# Shaping a nanobody against a Methylobacterium peptidase inhibitor

The target is a peptidase inhibitor I78 family protein from Methylobacterium.

Target sequence, possibly a single domain: MRRAFLLAATLVLAGCEADPIAARATLTELGFHGIALSRAPLTGRPCAWGEPFAVRYRAVTEDGRIVNGTLCSADEATEDARLLPDAEGRR

Starting nanobody, numbered sequentially along the chain: EVQLVESGGGLVQPGGSLRLSCAASGFTIEYYVMSWVRQAPGKGLEWIGRINPFDGTSYNPSLKSLVTISRDNSKNTLYLQMNSLRAEDTATYYCARTRVRRDRSGTVIPELGYWGQGTTVTVSS

All structures and binding changes here are computed predictions, not measurements.

## CDR3 and the target's acidic loop

The first step is R99Y/R101N, with the starting design as our reference. Binder R99 forms a salt bridge with target E79 and rests against target D80, while binder R101 touches that same E79. Is this variant worse at binding than the reference?

Prediction: Yes, it is worse. Y99 hydrogen-bonds to target E79, N101 makes no lasting contact, and binder R102 loses hydrogen bonds to target T26 and E79. Removing two positive charges beside an acidic loop probably hurts.

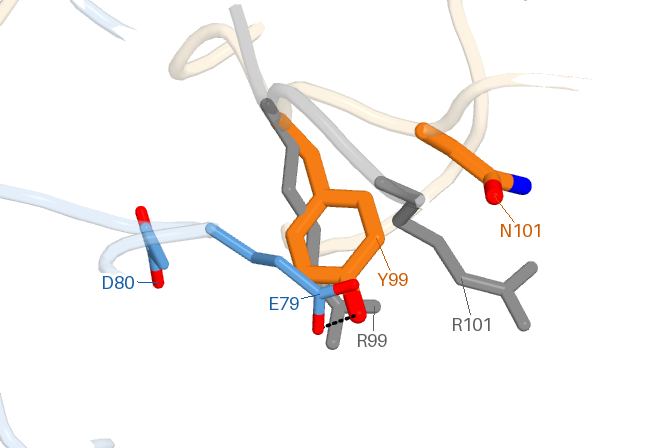
R99Y/R101N beside target E79 and D80, with old side chains in gray, new ones in orange and target residues in blue. Only one of the repeated predictions is pictured each time, with dashes for its possible hydrogen bonds; some don't hold up in repeat predictions, and the text doesn't count them.

## Contacts along CDR2 and CDR3

Next comes E30R/R50K. Binder E30 has no steady partner, while R50 bonds to the backbone of target E29 and pairs with target E62. Should this count as a downgrade?

Prediction: No, essentially a lateral move, so the reference stays. R30 also finds no partner. K50 keeps the salt bridge and shifts its hydrogen bond to the backbone of target L30, suggesting that either positive side chain can serve.

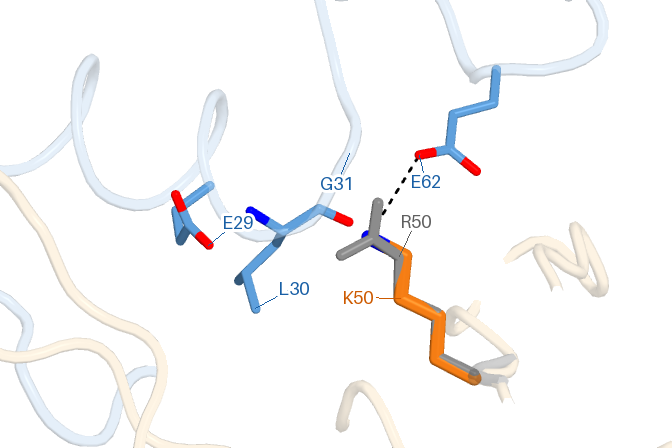
R50K with target E29, L30, G31 and E62.

F54V replaces a binder ring that nestles among target F32, Y57, V67 and P85. Does it weaken or strengthen the association?

Prediction: It weakens it. V54 retains the backbone hydrogen bond to target R65 and still meets target V67 and P85, but misses both aromatic residues. Valine seems too short to cover this hydrophobic patch.

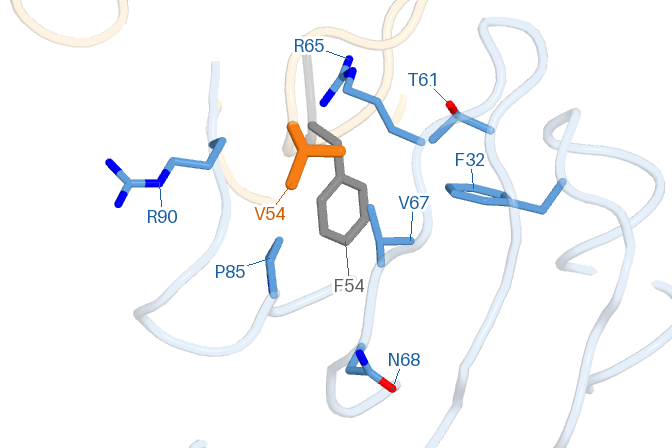
F54V with target F32, T61, R65, V67, N68, P85 and R90.

R50H/N52S changes the binder arginine that engages target E29 and E62, and the asparagine lying against target F32. Keep or toss, binding-wise?

Prediction: Toss; binding worsens greatly. No reliable bound arrangement emerges, so contacts cannot explain the loss. Histidine, shorter and mostly neutral, may fail to sustain the salt bridge, but either substitution could be responsible.

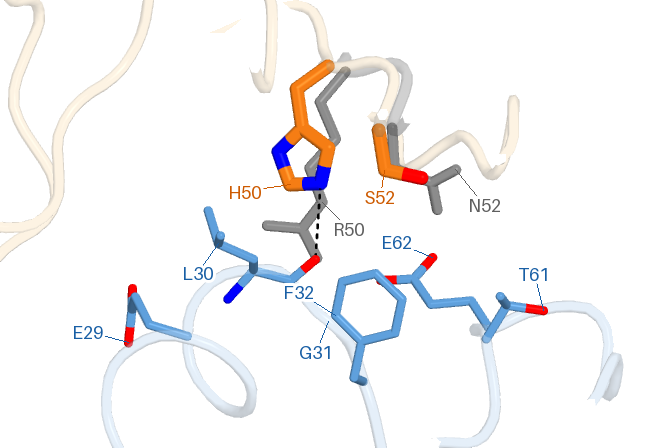
R50H/N52S with target E29, L30, G31, F32, T61 and E62.

F54I/R102T alters two loops. Binder F54 covers the hydrophobic patch, and R102 hydrogen-bonds to target A22, T26, A77 and E79. Is binding lower or higher afterward?

Prediction: Much lower. The binder cannot be placed with confidence. Both replacements plausibly lack the reach of the originals, though their effects cannot be separated.

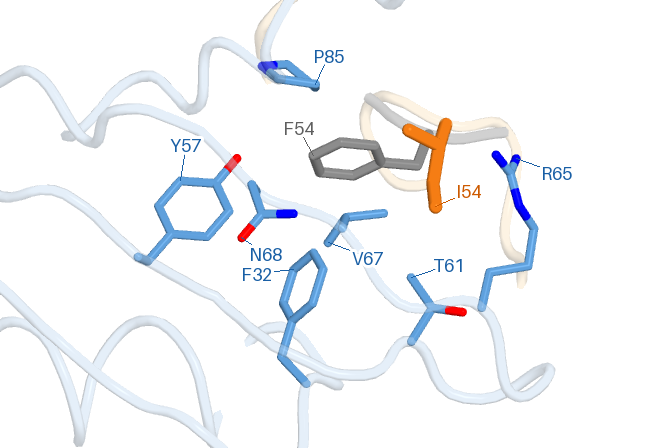
F54I with target F32, Y57, T61, R65, V67, N68 and P85.

R101M removes the charge from a binder residue that leans on target E79. Does this variant bind worse than the reference?

Prediction: No, it is equivalent, and the reference stands. M101 only grazes the glutamate, so this contact appears dispensable. Being near an acidic residue does not by itself make an arginine important.

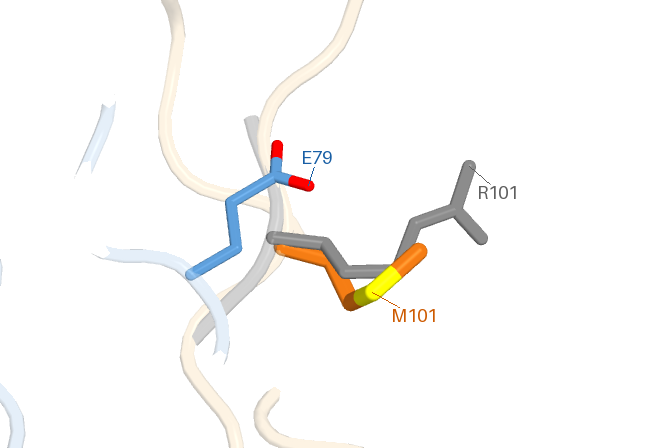
R101M beside target E79.

R97K changes the binder's half of a salt bridge with target D80. Should we consider it a downgrade?

Prediction: No, a sideways move, and R97 stays. Lysine forms the same bridge, which suggests that charge matters more here than arginine's particular shape.

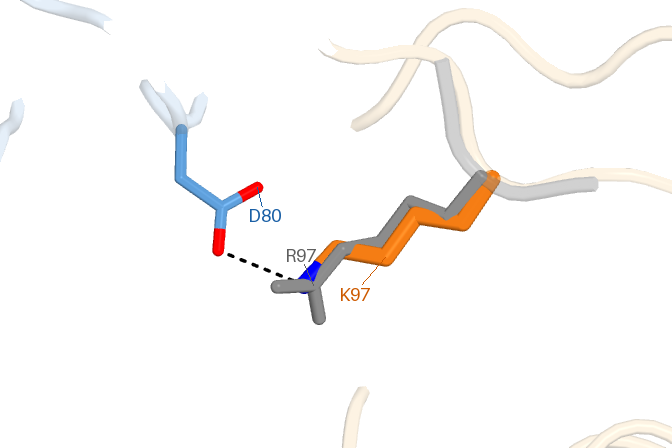
R97K beside target D80.

## CDR2 beside target F32

N52I puts a hydrophobic side chain where the binder's asparagine meets target F32. Does this weaken or strengthen the association?

Prediction: It weakens it sharply. I52 still touches that ring, and binder P110 gains target E29, but binder Y32 and T98 lose target A81 and L30, respectively. Isoleucine may fit poorly where a compact polar group sat, shifting the neighboring loops.

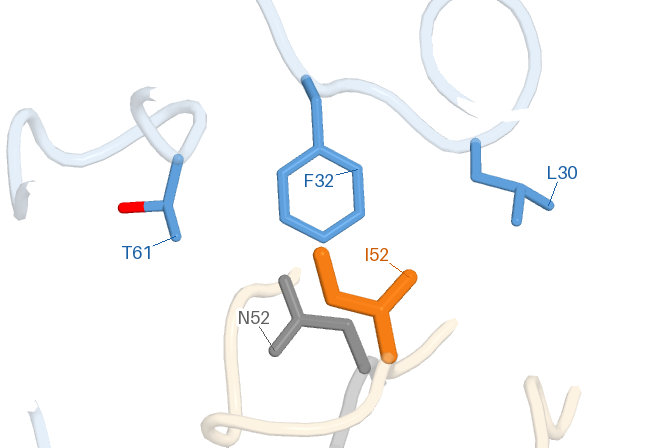
N52I with target L30, F32 and T61.

N52L/D55Q changes the same neighbor of target F32, along with a binder aspartate that brushes target R65 and R91. For binding, is it a keep or a toss?

Prediction: Toss; binding worsens. L52 touches target F32 and T61, while Q55 remains peripheral. The binder's Y32 and T98 lose the same contacts as before, and its R50 loses the salt bridge. The repeated pattern points toward position 52, without clearing D55Q.

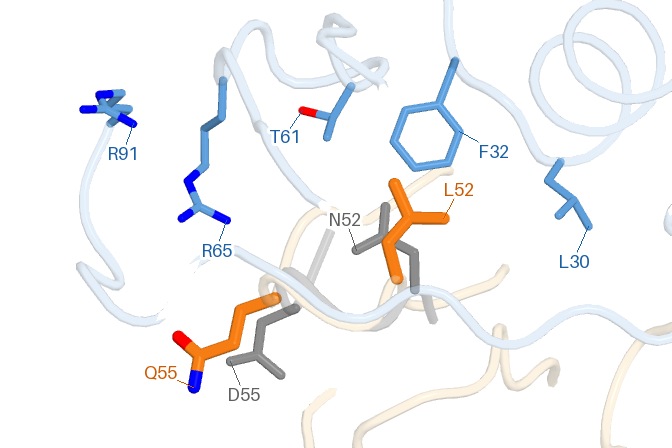
N52L/D55Q with target L30, F32, T61, R65 and R91.

## CDR3 between helix and loop

V100Y enlarges a binder residue that sits against target helix residues T26, E29 and L30 and bonds, backbone to backbone, with target E79. Is binding lower or higher after the swap?

Prediction: Far lower. There is no trustworthy bound structure to inspect, but a tyrosine ring may be too bulky for the space between helix and loop.

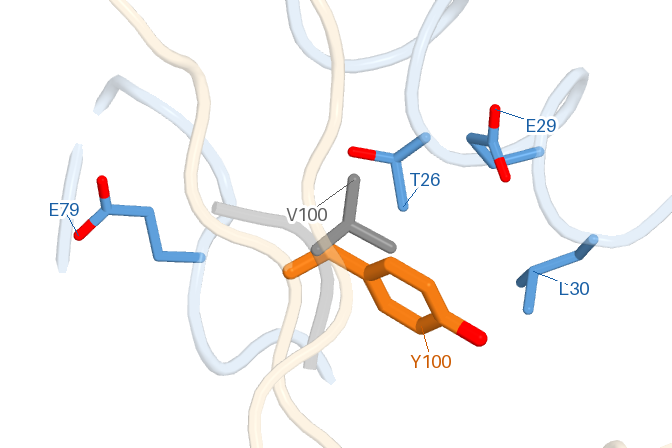
V100Y with target T26, E29, L30 and E79.

R99W replaces the binder arginine that pairs with target E79 and touches target D80. Is the variant a worse binder than the reference?

Prediction: Yes, it is worse. W99 lies against both acidic residues but offers them no positive charge. As with the earlier tyrosine, a neutral ring seems a poor match for this loop.

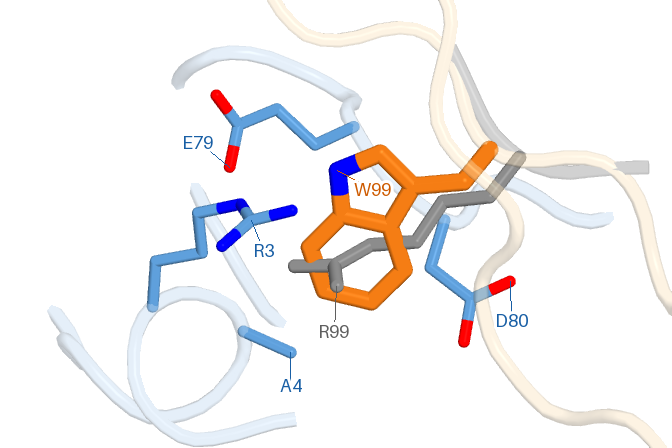
R99W with target R3, A4, E79 and D80.

R99K puts lysine in place of that same arginine, with its salt bridge to target E79 and contact with target D80. Is this a downgrade from the reference?

Prediction: No, an upgrade, and R99K becomes the new reference. K99 rests against both residues, though without a salt bridge. Binder V100, V108 and P110 gain contacts with target E79, A25 and E29, respectively. A slimmer side chain may let CDR3 settle closer while keeping a favorable charge.

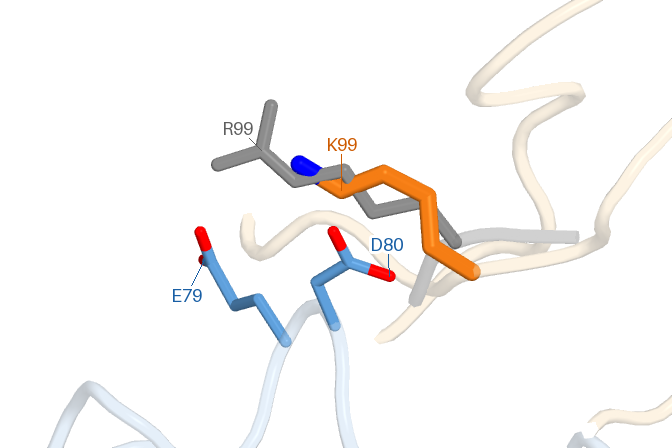
R99K beside target E79 and D80.

## The hydrophobic patch and its rim

R50K/F54M is built on the R99K reference. Binder R50 engages target E29 and E62, and F54 covers target F32, Y57, V67 and P85. Does the pair weaken or strengthen the association?

Prediction: It weakens it. K50 preserves the salt bridge. M54 reaches target R90 but loses both aromatic partners, and binder N52 parts from target F32. A new salt bridge between binder E30 and target R90 does not make up for this. Since R50K was tolerated in an earlier pair, the missing ring is the likelier cause.

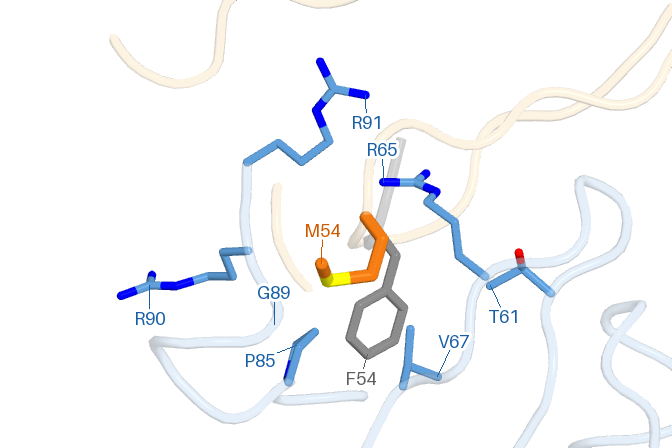
F54M with target T61, R65, V67, P85, G89, R90 and R91.

S58K places a positive charge where the binder's serine just skims target E62. Keep or toss, as far as binding goes?

Prediction: Either; binding is about the same, and S58 stays. K58 lies against the glutamate without forming a salt bridge, while binder V100 loses touch with target E29. Opposite charges in proximity apparently bring no net gain here.

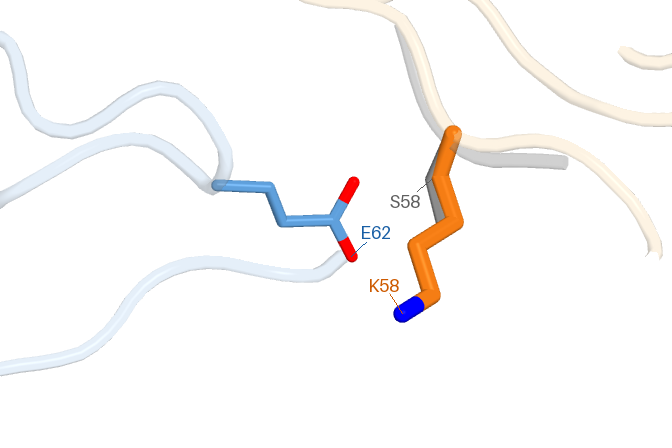
S58K beside target E62.

F54Y/G56V adds a hydroxyl to the binder's ring on the hydrophobic patch, and a side chain to a glycine that hardly reaches target D63 and R65. Is binding lower or higher with these two?

Prediction: Higher, and both join R99K in the reference. Y54 keeps the ring's packing and adds hydrogen bonds to target Y57 and the backbone of target N68. V56 settles against target T61 and D63. Both the polar bonds and the added packing could help, and neither substitution is tested alone.

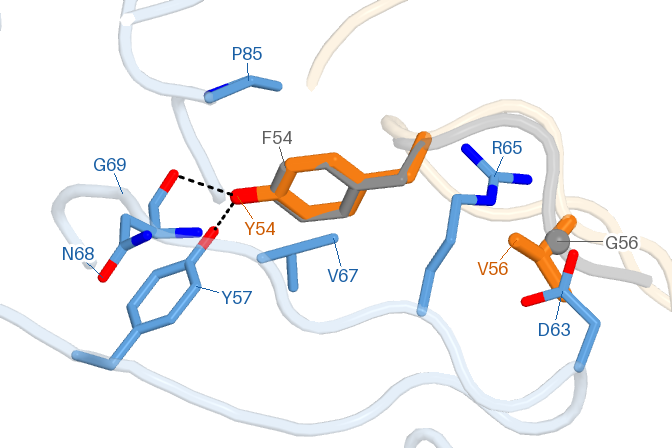
F54Y/G56V with target Y57, D63, R65, V67, N68, G69 and P85.

## The target helix and the strand beside CDR1

V100F introduces a ring where the reference's valine now touches target T26, L30 and E79. Is this variant worse at binding?

Prediction: Yes, far worse. F100 still meets the helix and keeps the backbone bond to target E79. However, binder N52 and V56 lose target F32 and D63, respectively, and binder R102 loses its hydrogen bond to target A22. Together with V100Y, this suggests that bulk here pushes the interface out of position.

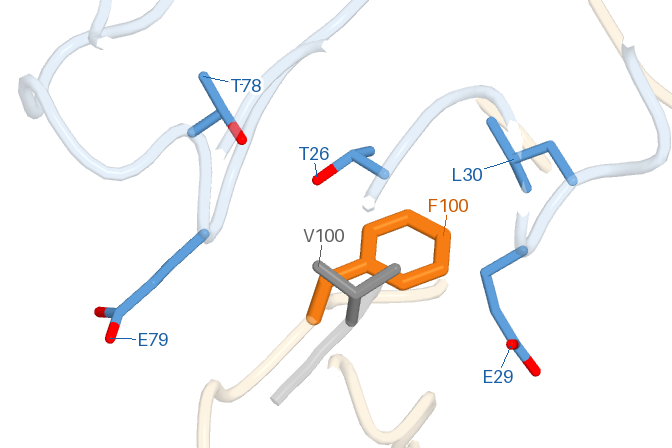
V100F with target T26, E29, L30, T78 and E79.

Y31L/V100P changes that valine along with binder Y31, which lies across target R82, L84 and P85 and shares a backbone hydrogen bond with target L83. Should the pair be considered a downgrade?

Prediction: Yes, a downgrade. L31 keeps its backbone bond but loses target P85. P100 has no backbone NH to donate, and the bond to target E79 disappears, as does binder K99's packing on the acidic loop. That disruption is a plausible cause, though Y31L may contribute.

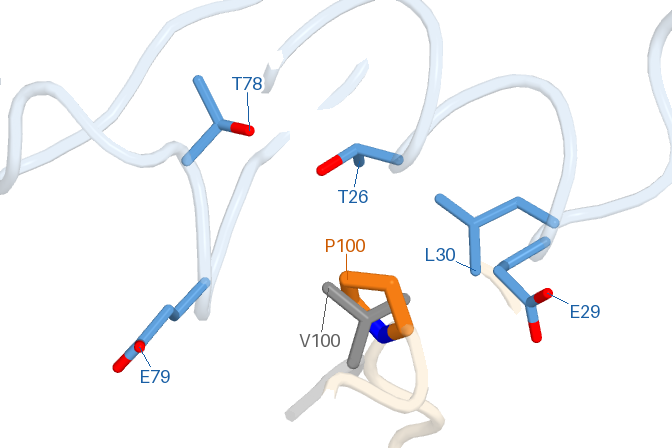
V100P with target T26, E29, L30, T78 and E79.

## The whole interface

The best design carries F54Y/G56V/R99K. It is predicted to bind far better than the start, with moderate confidence in its modelled interface.

Its sequence: EVQLVESGGGLVQPGGSLRLSCAASGFTIEYYVMSWVRQAPGKGLEWIGRINPYDVTSYNPSLKSLVTISRDNSKNTLYLQMNSLRAEDTATYYCARTKVRRDRSGTVIPELGYWGQGTTVTVSS

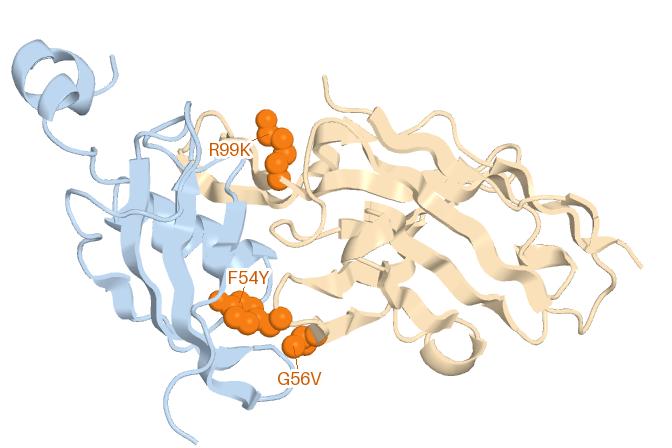
The final complex, with the target in pale blue, the binder in pale orange and the side chains of F54Y/G56V/R99K as orange spheres.

In CDR2, the predictions favor an aromatic ring at binder position 54, covering target F32, Y57, V67 and P85. The best combination tried is tyrosine there with valine at 56. They also favor keeping the binder's compact, polar N52 and a positive residue at 50 facing target E62.

In CDR3, they favor positive side chains at binder positions 97 and 99 beside the target's acidic loop, with lysine preferred at 99, and a small valine at 100 that packs against the helix while bonding through its backbone. Binder Y31 and R102 make extensive contacts and look worth preserving, though neither is changed alone. Binder positions 30, 58 and 101 appear more forgiving.

On the binder, the predictions argue against aromatic rings at 99 or 100, branched hydrophobic residues at 52, losing the ring at 54 and, less certainly, proline at 100.